# Minibinder variants against a universal stress protein from *Candidatus* Binatus sp.

Target sequence: MAQFKKILCPVDFDESSLLALRLAAELAQERKANLYLLHVVAIPPGPEVALPFGKMEAAARTRLERLARQKVKGKARYEIEVMMGDPGVEVLQAAKRLGADLIVMATHGRKGLRRLVLGSVAEYVVREAPCPVLTVKPKGPAPKSAPSRPAKKQQA

Starting minibinder: MKKRKVELVEVSYVKDRLIVDVYDPEDGERFRFAAKKEEGITLEDIKELLESAGLDVEELEEE

A model of the two together, with the target as the first chain:
């Protein structure tokens, strides 16, 4: 039987990942699990541009520490990690290294927000993860297979 | 800890995975749990997990 005692939550600081973090914190609190917050600073493919990796990592860490203090402190034991690299790869490596038994993450990419970053990170993680994955998508139309009250289309 | 009723949208077994979709009509949030068959996780385990986060999973009249 799964224990769900080590929960990994990737955070991208967008609305979807903040929703995932809230859920992960509630789960960690109720199950008395350790919560691991991970942010991956994605390295853009392509041009050889000198990137200030030290500043990028430090800024991400400061932001992640602040977020953890606001959303997790007092609810559950937590640790934070900031990695540089491919988000999907780093999430999987962290899950294995930490012995995570649950990953809680957003399915929503940045496609609808800023640029084409598909839900492919979540799909990759779901496919390859060594443990169950709980994905979260905020605000959207009701799914078509949901009981949507078809008889309500003409209520007056 | 406020409990919210959420709707069970779908339970499917695709290839080697159990996939459970849940919808929260109050906030419009959607949750998907995915686990490999070899992990031995049941629908009841998933319902218990979500209930510990205040999400009361409810099956509607058809499934």
């Amino acid at each position: 039987m799964a224990q769900f005692k080590k929960i990994l939550c990737p955070v991208d600081f967008d609305e979807s990942s903040l929703l995932a973090l809230r859920l992960a914190a509630e789960l960690a609190q109720e199950r008395k699990a350790n919560l691991y917050l991970l942010h991956v600073v994605a390295i853009p493919p392509g041009p050889e541009v000198a990137l200030p990796f030290g500043k990028m990592e430090a800024a991400a860490r400061t932001r992640l520490e602040r977020l953890a203090r606001q959303k997790v402190k007092g609810k559950a034991r937590y640790e934070i990690e900031v990695m540089m690299g491919d988000p999907g790869v780093e999430v999987l490596q962290a899950a294995k290294r930490l012995g995570a038994d649950l990953i809680v993450m957003a399915t929503h990419g940045r496609k609808g927000l800023r640029r084409l970053v598909l839900g492919s990170v979540a799909e990759y993680v779901v496919r390859e993860a060594p443990c169950p994955v709980l994905t979260v998508k905020p605000k959207g139309p009701a799914p078509k297979s949901a009981p949507s009250r078809p008889a309500k289309k003409q209520q007056a | 800890m406020k409990k919210r009723k959420v709707e069970l949208v779908e339970v499917s077994y695709v290839k080697d995975r159990l996939i459970v979709d849940v919808y929260d009509p109050e906030d419009g949030e959607r949750f998907r749990f995915a686990a490999k068959k070899e992990e031995g996780i049941t629908l009841e385990d998933i319902k218990e997990l979500l209930e510990s986060a205040g999400l009361d999973v409810e099956e509607l009249e058809e499934e």

All structures and binding outcomes here are predictions computed from modeled interfaces, not measurements.

## Variant 1: p.Arg17Ala and p.Phe33Arg

Once p.Arg17Ala and p.Phe33Arg are made, the predicted interaction is severely undermined. The variant cannot be placed reliably on the target. In the starting design, binder Arg17 hydrogen-bonds to the backbone of target Val126 and Arg127, while binder Phe33 rests against target Phe4, Pro132 and Leu134. Losing the bonding side chain or putting a charge into that hydrophobic patch could each be responsible.

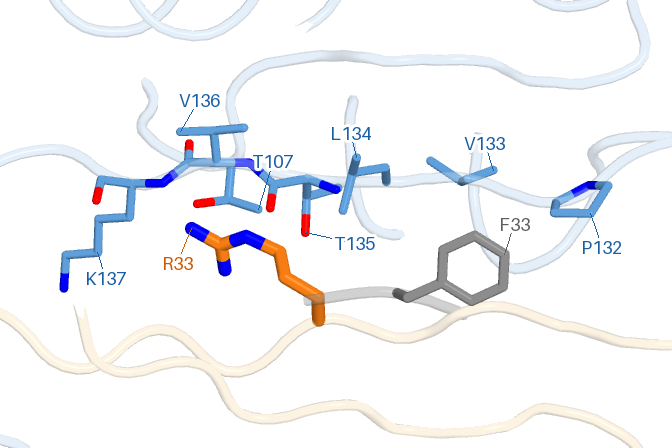
Binder p.Phe33Arg, overlaid on the earlier pose near target Pro132, Val133 and Leu134, with the old side chain gray, the new one orange and target residues blue. Only one of the repeated predictions is pictured each time, with dashes for its possible hydrogen bonds; only those that persist from model to model count as bonds in the text.

## Variant 2: p.Arg17Tyr and p.Gly28Glu

If p.Arg17Tyr and p.Gly28Glu are applied, binding is expected to stay about flat. Binder Tyr17 keeps the hydrogen bond to the backbone of target Arg127 but not Val126, suggesting that arginine is not essential. Binder Glu28 only grazes target Pro138 to Gly140, as glycine does, and binder Glu29 gains a salt bridge to target Arg22. The starting design remains the working design.

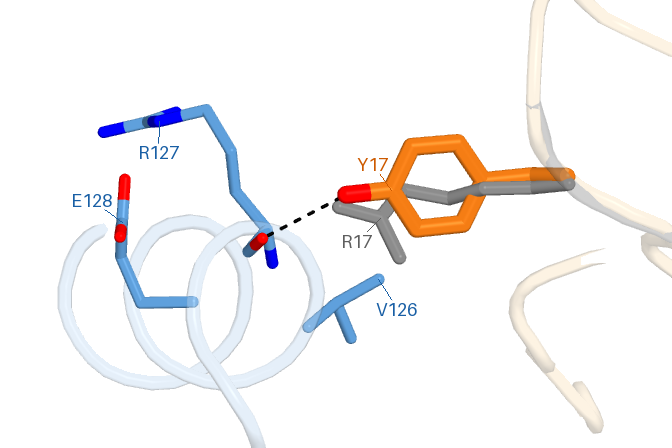
Binder p.Arg17Tyr beside target Val126, Arg127 and Glu128.

## Variant 3: p.Met1Val and p.Phe31Trp

According to the prediction, p.Met1Val and p.Phe31Trp make the binder worse at holding the target. On the binder's third strand, Phe31 touches target Leu23 and Val136; tryptophan also reaches Leu19, Ala20, Leu134 and Thr135. Binder Val1 loses methionine's faint contact. The larger ring may crowd its site, and binder Arg4 and Arg32 now approach target Arg22 and Lys137, respectively, where like charges could repel.

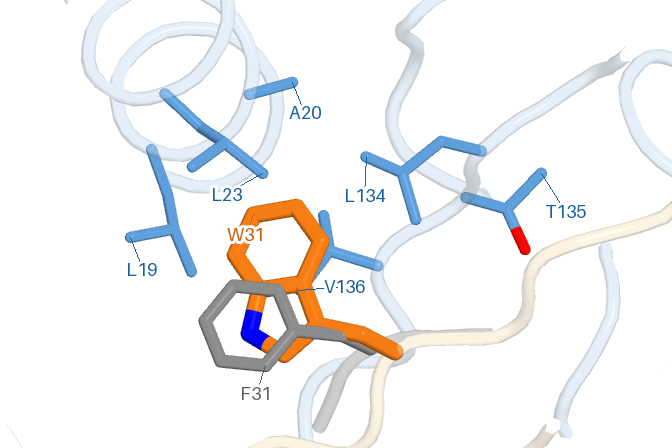
Binder p.Phe31Trp among target Leu19, Leu23, Leu134 and Val136.

## Variant 4: p.Asp27Thr and p.Phe31Tyr

Engineered into the working design, p.Asp27Thr and p.Phe31Tyr tighten predicted binding. Binder Tyr31 keeps phenylalanine's contacts with target Leu23 and Val136, adding a hydroxyl to a ring of the same size. Binder Thr27, in a loop, just brushes target Lys139, as aspartate does. These contacts do not explain the gain or assign it to either change. Both are carried forward.

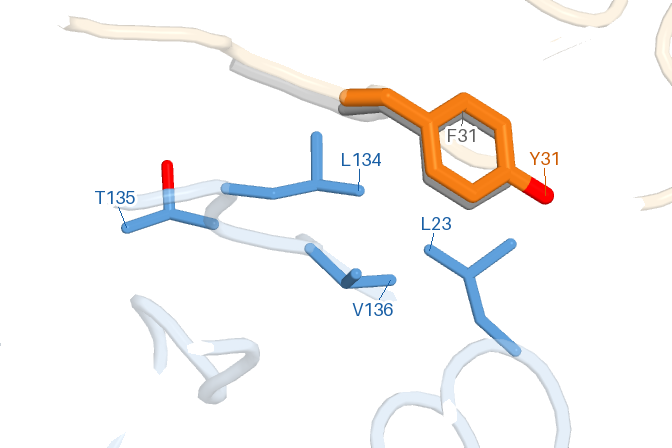
Binder p.Phe31Tyr with target Leu23 and Val136.

## Variant 5: p.Phe33Trp and p.Ala35Gly

When p.Phe33Trp and p.Ala35Gly are introduced, the modeled complex is about as tight as before. Binder Trp33 retains target Phe4 and Pro132 and trades Leu134 for Leu102, which binder Leu49 no longer touches. Binder Gly35 loses most of alanine's contact with target Pro132, and binder Ile41 leaves that proline too. Hydrophobic contact seems rearranged without benefit, and neither change is kept.

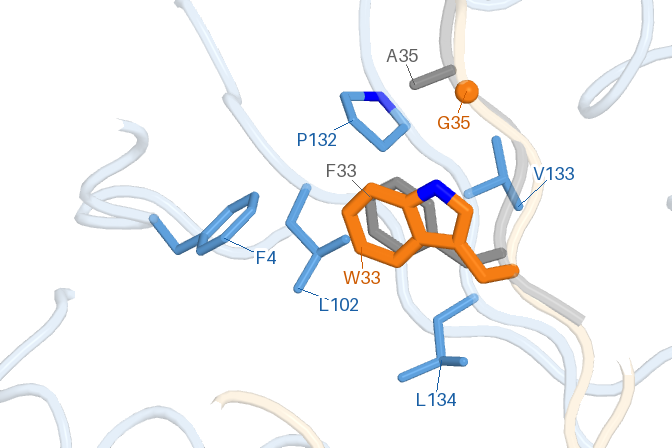
Binder p.Phe33Trp and p.Ala35Gly near target Phe4, Leu102, Pro132 and Leu134.

## Variant 6: p.Arg32Phe and p.Lys36Glu

Once p.Arg32Phe and p.Lys36Glu are made, the predicted interaction is essentially preserved. Binder residue 32 bonds to target Thr135 through its backbone, so phenylalanine can keep those bonds while adding contact with target Leu118. Binder Glu36 loses lysine's marginal contact with target Arg127 and Ala129. The working design is unchanged.

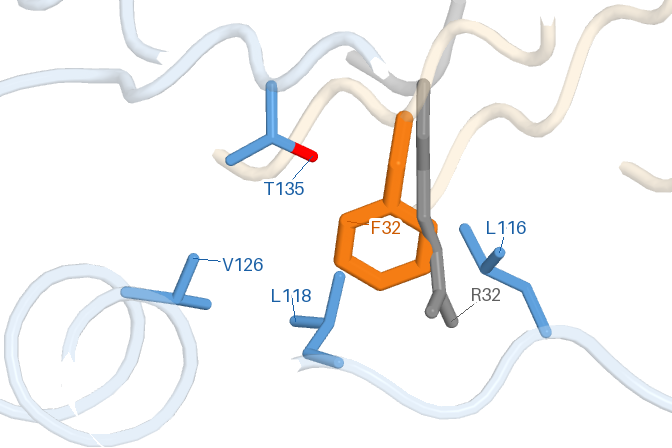
Binder p.Arg32Phe near target Leu118 and Thr135.

## Variant 7: p.Ala35Gln and p.Leu49Ala

If p.Ala35Gln and p.Leu49Ala are applied, binding is expected to drop sharply. From the binder's helix, Leu49 spans target Phe4, Leu27, Arg31 and Leu102, whereas alanine reaches only Phe4. Binder Ala53 also loses target Leu27. Because binder Gln35 still meets target Pro132, an underfilled hydrophobic site at position 49 is the likelier cause.

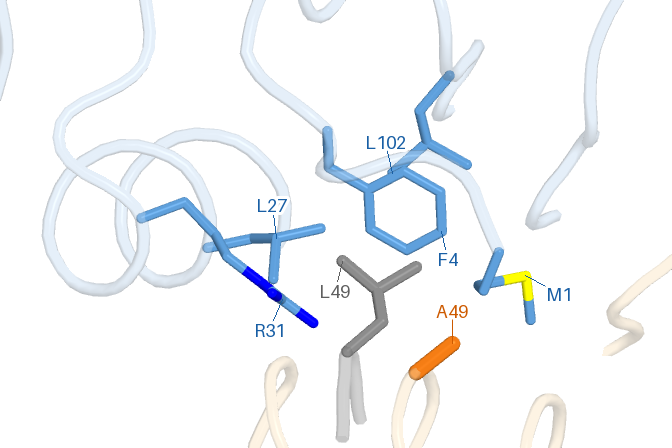
Binder p.Leu49Ala facing target Phe4, Leu27, Arg31 and Leu102.

## Variant 8: p.Phe33Glu and p.Leu55Pro

According to the prediction, p.Phe33Glu and p.Leu55Pro make the binder far worse at holding the target. No dependable binding arrangement emerges. Glutamate brings a charge to the nonpolar patch of target Phe4, Pro132 and Leu134. Binder Leu55 only skims target Leu23, but proline lacks a backbone NH and could distort the binder's fourth strand.

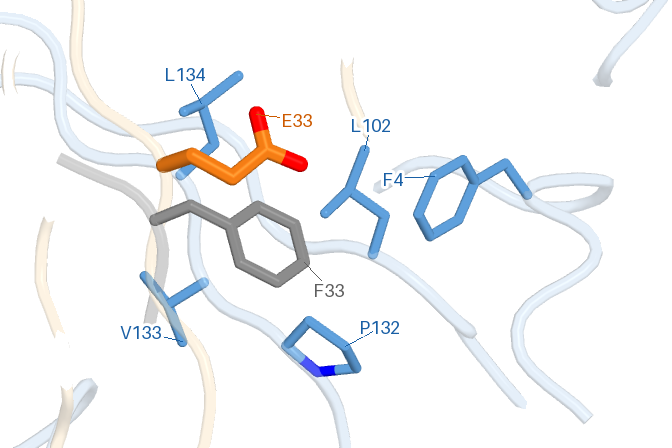
Binder p.Phe33Glu at target Phe4, Pro132 and Leu134.

## Variant 9: p.Glu29Ile and p.Asp45Glu

Engineered into the working design, p.Glu29Ile and p.Asp45Glu are predicted to tighten binding. Binder residue 29, on the third strand, lies against target Leu19 before and after, and isoleucine is plausibly a better partner for leucine than a charged side chain is. Binder residue 45, in the helix, remains at the fringe of target Met1. Their contributions are not separated, and both join the working design.

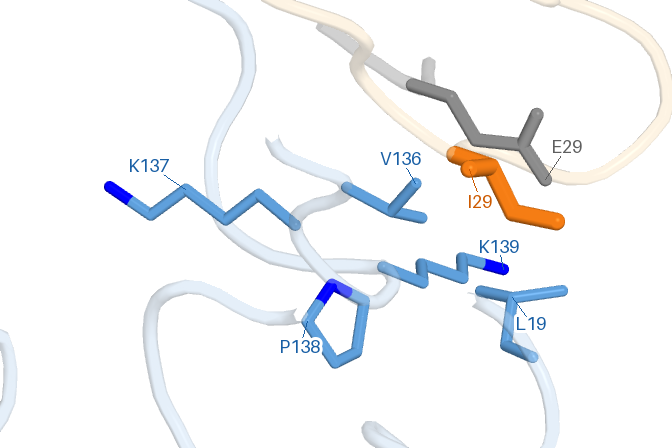
Binder p.Glu29Ile beside target Leu19 and Val136.

## Variant 10: p.Ala34Gln and p.Leu49Glu

When p.Ala34Gln and p.Leu49Glu are introduced, the modeled complex is much weaker. Binder Gln34 keeps its backbone pairing with target Val133 and adds contact with Val126. Binder Glu49 retains target Phe4 and forms a salt bridge with Arg31, but gives up Leu27 and Leu102. As with alanine, lost hydrophobic coverage is a likely cost, and the ion pair does not rescue the variant.

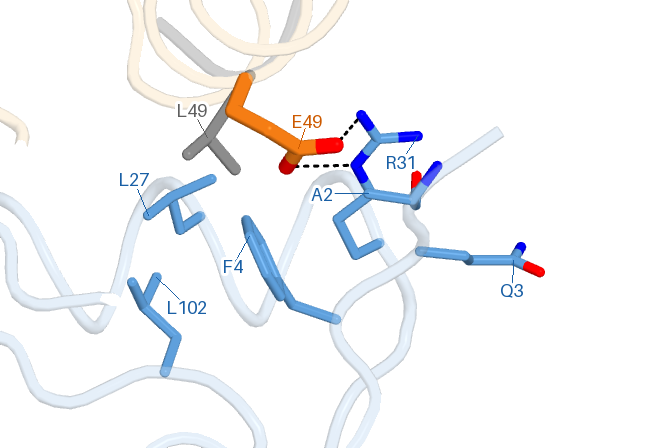
Binder p.Leu49Glu among target Phe4, Leu27, Arg31 and Leu102.

## Variant 11: p.Tyr31Ser and p.Ala53Val

Once p.Tyr31Ser and p.Ala53Val are made, the predicted interaction is greatly weakened. Serine at binder position 31 hardly reaches target Leu23 and Val136, probably leaving a gap where the ring sits. In the helix, binder Val53 adds target Leu23 and Glu26 to alanine's contact with Leu27. Binder Leu49 and Leu50 lose target Leu102 and Leu134, respectively, so valine's bulk may also disturb the helix's fit.

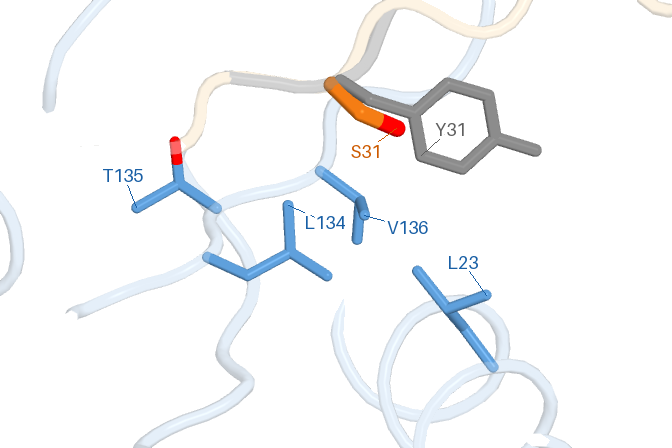
Binder p.Tyr31Ser near target Leu23, Leu134 and Val136.

## Variant 12: p.Glu48Trp and p.Ala53Tyr

If p.Glu48Trp and p.Ala53Tyr are applied, computed binding falls steeply. Binder Trp48 turns a faint contact with target Arg31 into packing and a hydrogen bond. Binder Tyr53 leaves target Leu27 for Leu23 and Leu134. The whole binder shifts, gaining contacts at target Arg114 to Leu116 while its Leu49, Leu50 and Ser52 lose others. The helix face may have too little room for these rings.

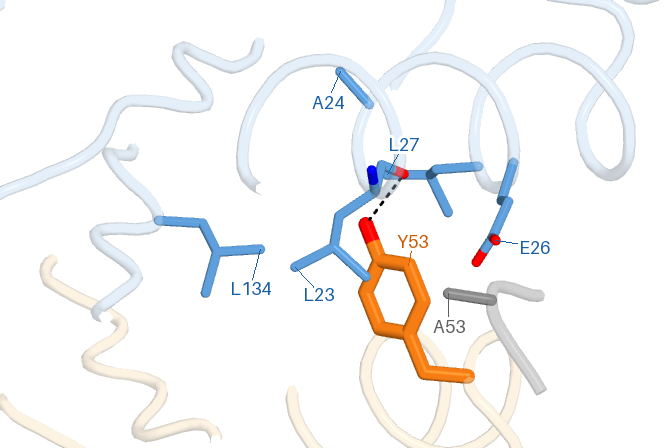
Binder p.Ala53Tyr among target Leu23, Leu27 and Leu134.

## Variant 13: p.Met1Ile and p.Tyr23Ala

According to the prediction, p.Met1Ile and p.Tyr23Ala leave the binder about as good at holding the target. Binder residue 1 moves from target Glu30 to Glu26, and alanine at binder position 23 loses tyrosine's contact with target Pro143. Both contacts appear peripheral. Neither change is adopted.

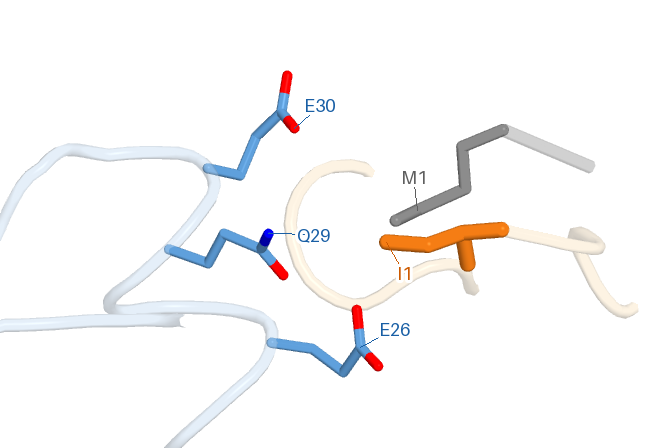
Binder p.Met1Ile near target Glu26 and Glu30.

## Variant 14: p.Glu10Ala and p.Phe33Trp

Engineered into the working design, p.Glu10Ala and p.Phe33Trp greatly loosen predicted binding. Binder residue 10 has no lasting target contact in either form. Binder Trp33 again trades target Leu134 for Leu102, and binder Ile41 and Leu49 again lose contacts. Much the same rearrangement is tolerated in variant 5, so the contacts do not explain this drop. The accompanying change or the updated working design may matter.

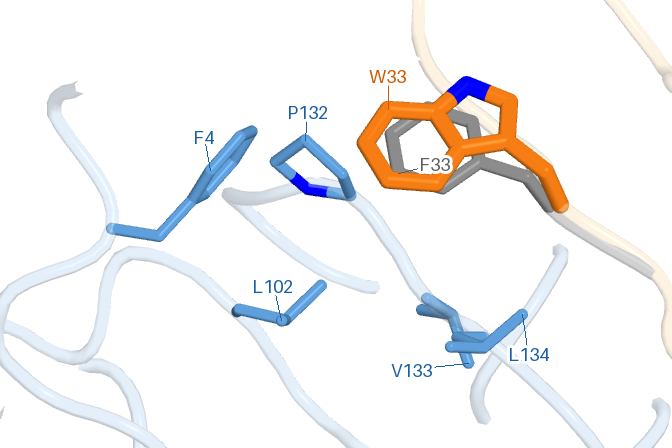
Binder p.Phe33Trp among target Phe4, Leu102, Pro132 and Leu134.

## Variant 15: p.Arg17Lys and p.Ser52Asp

When p.Arg17Lys and p.Ser52Asp are introduced, the modeled complex is hardly different in strength. Binder Lys17 still leans on target Arg127, with its hydrogen bond moving to the Val126 backbone. Binder Asp52 replaces serine's hydrogen bond to target Arg31 with a salt bridge, but sits near the negative charge of target Glu30. Attraction and repulsion may cancel. The working design stands.

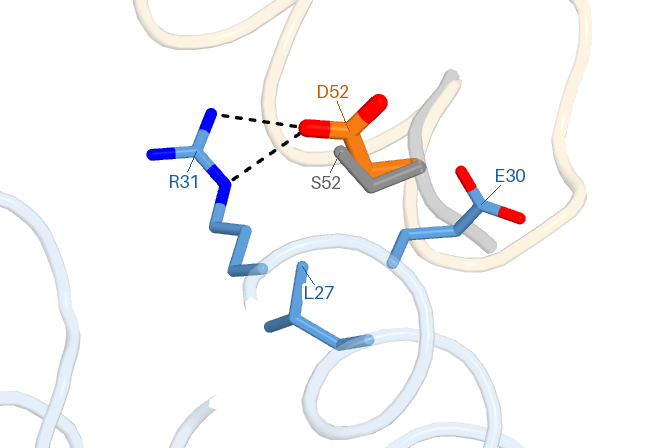
Binder p.Ser52Asp beside target Glu30 and Arg31.

## Variant 16: p.Ala34Tyr and p.Leu55Gly

Once p.Ala34Tyr and p.Leu55Gly are made, the predicted interaction is heavily undermined. Binder Tyr34 keeps its backbone bond to target Val133 and adds contacts with Val126 and Thr135, while binder Gly55 loses its slight touch on target Leu23. The binder shifts, and its Arg17, Leu49 and Ser52 lose contacts. Crowding at position 34 or a less stable fourth strand could account for this.

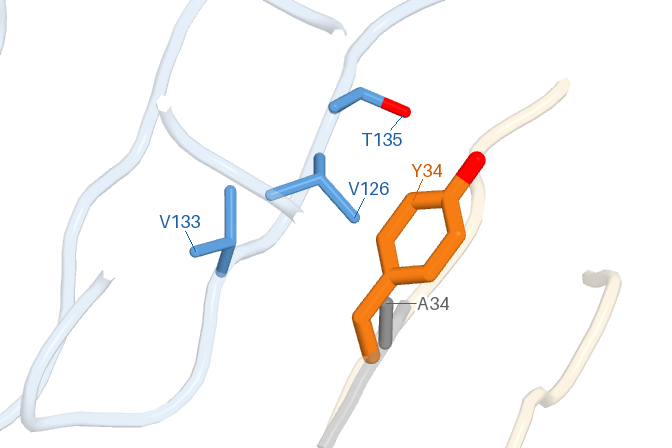
Binder p.Ala34Tyr near target Val126, Val133 and Thr135.

## Variant 17: p.Gly28Gln and p.Phe33Val

If p.Gly28Gln and p.Phe33Val are applied, binding is expected to stay roughly level. Binder Val33 keeps target Leu134 but loses Phe4 and Pro132. Binder Gln28 forms backbone hydrogen bonds with target Lys139 and Gly140, which glycine only grazes, and these may offset the lost packing. A smaller nonpolar residue is thus tolerated at position 33 in this pairing. Neither change is retained.

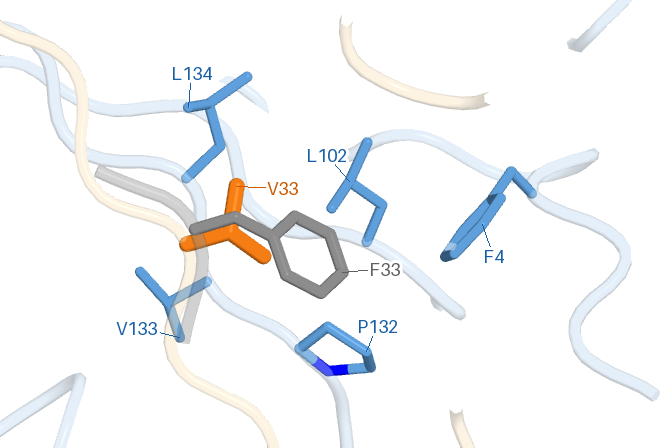
Binder p.Phe33Val facing target Phe4, Pro132 and Leu134.

## Variant 18: p.Arg32Phe and p.Leu55Tyr

According to the prediction, p.Arg32Phe and p.Leu55Tyr make the binder much worse at holding the target. Binder Phe32 again reaches target Leu118, though its bonding to Thr135 is reduced. Binder Tyr55 stays marginal to target Leu23, yet binder Phe33, Leu49 and Leu50 lose hydrophobic contacts. Since p.Arg32Phe is tolerated in variant 6, suspicion falls on position 55, where leucine may support the binder's own fold.

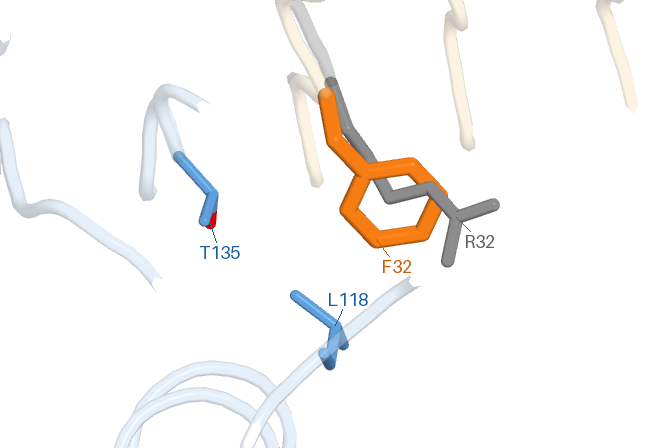
Binder p.Arg32Phe with target Leu118 and Thr135.

## The final design

The best design overall is variant 9, carrying p.Asp27Thr, p.Glu29Ile, p.Phe31Tyr and p.Asp45Glu. It is predicted to bind far better than the starting design, and its interface is modeled with confidence.

Final sequence: MKKRKVELVEVSYVKDRLIVDVYDPETGIRYRFAAKKEEGITLEEIKELLESAGLDVEELEEE

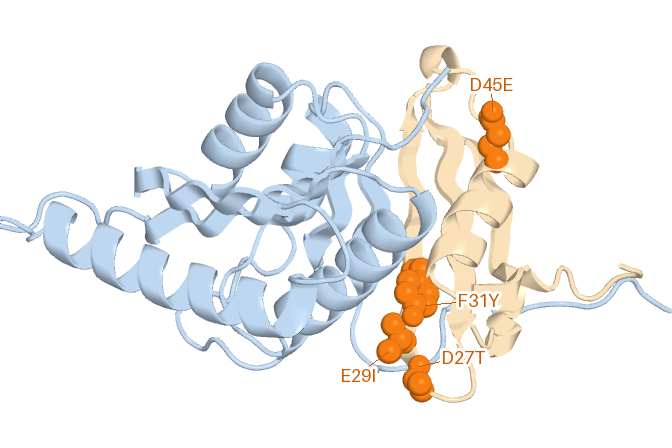
The final complex, with the target pale blue, the binder pale orange and side chains that differ from the start as orange spheres.

## What this target wants from a binder

The predictions favor a binder strand whose backbone, at positions 30, 32 and 34, pairs with target Lys137, Thr135 and Val133. Along it, they favor isoleucine at 29 against target Leu19, tyrosine at 31 against Leu23 and Val136, and a nonpolar residue at 33, with phenylalanine covering Phe4, Pro132 and Leu134. Binder position 17 seems to need a hydrogen-bond donor that reaches the target backbone around Arg127.

On the binder's helix, the predictions favor Leu49 across target Phe4, Leu27 and Leu102, Leu50 against Leu134, and a small Ala53 against Leu27. Binder Leu55 is worth keeping despite its slight contact, since every variant replacing it fares much worse.

Because the changes come in pairs, the cautions are inferences: avoid charge at binder positions 33 and 49, small residues at 31 and 49, tryptophan at 31, and added bulk at 34 and 53. Extra contacts and salt bridges do not by themselves improve predicted binding; the favored designs keep the strand paired and the hydrophobic surface snugly covered.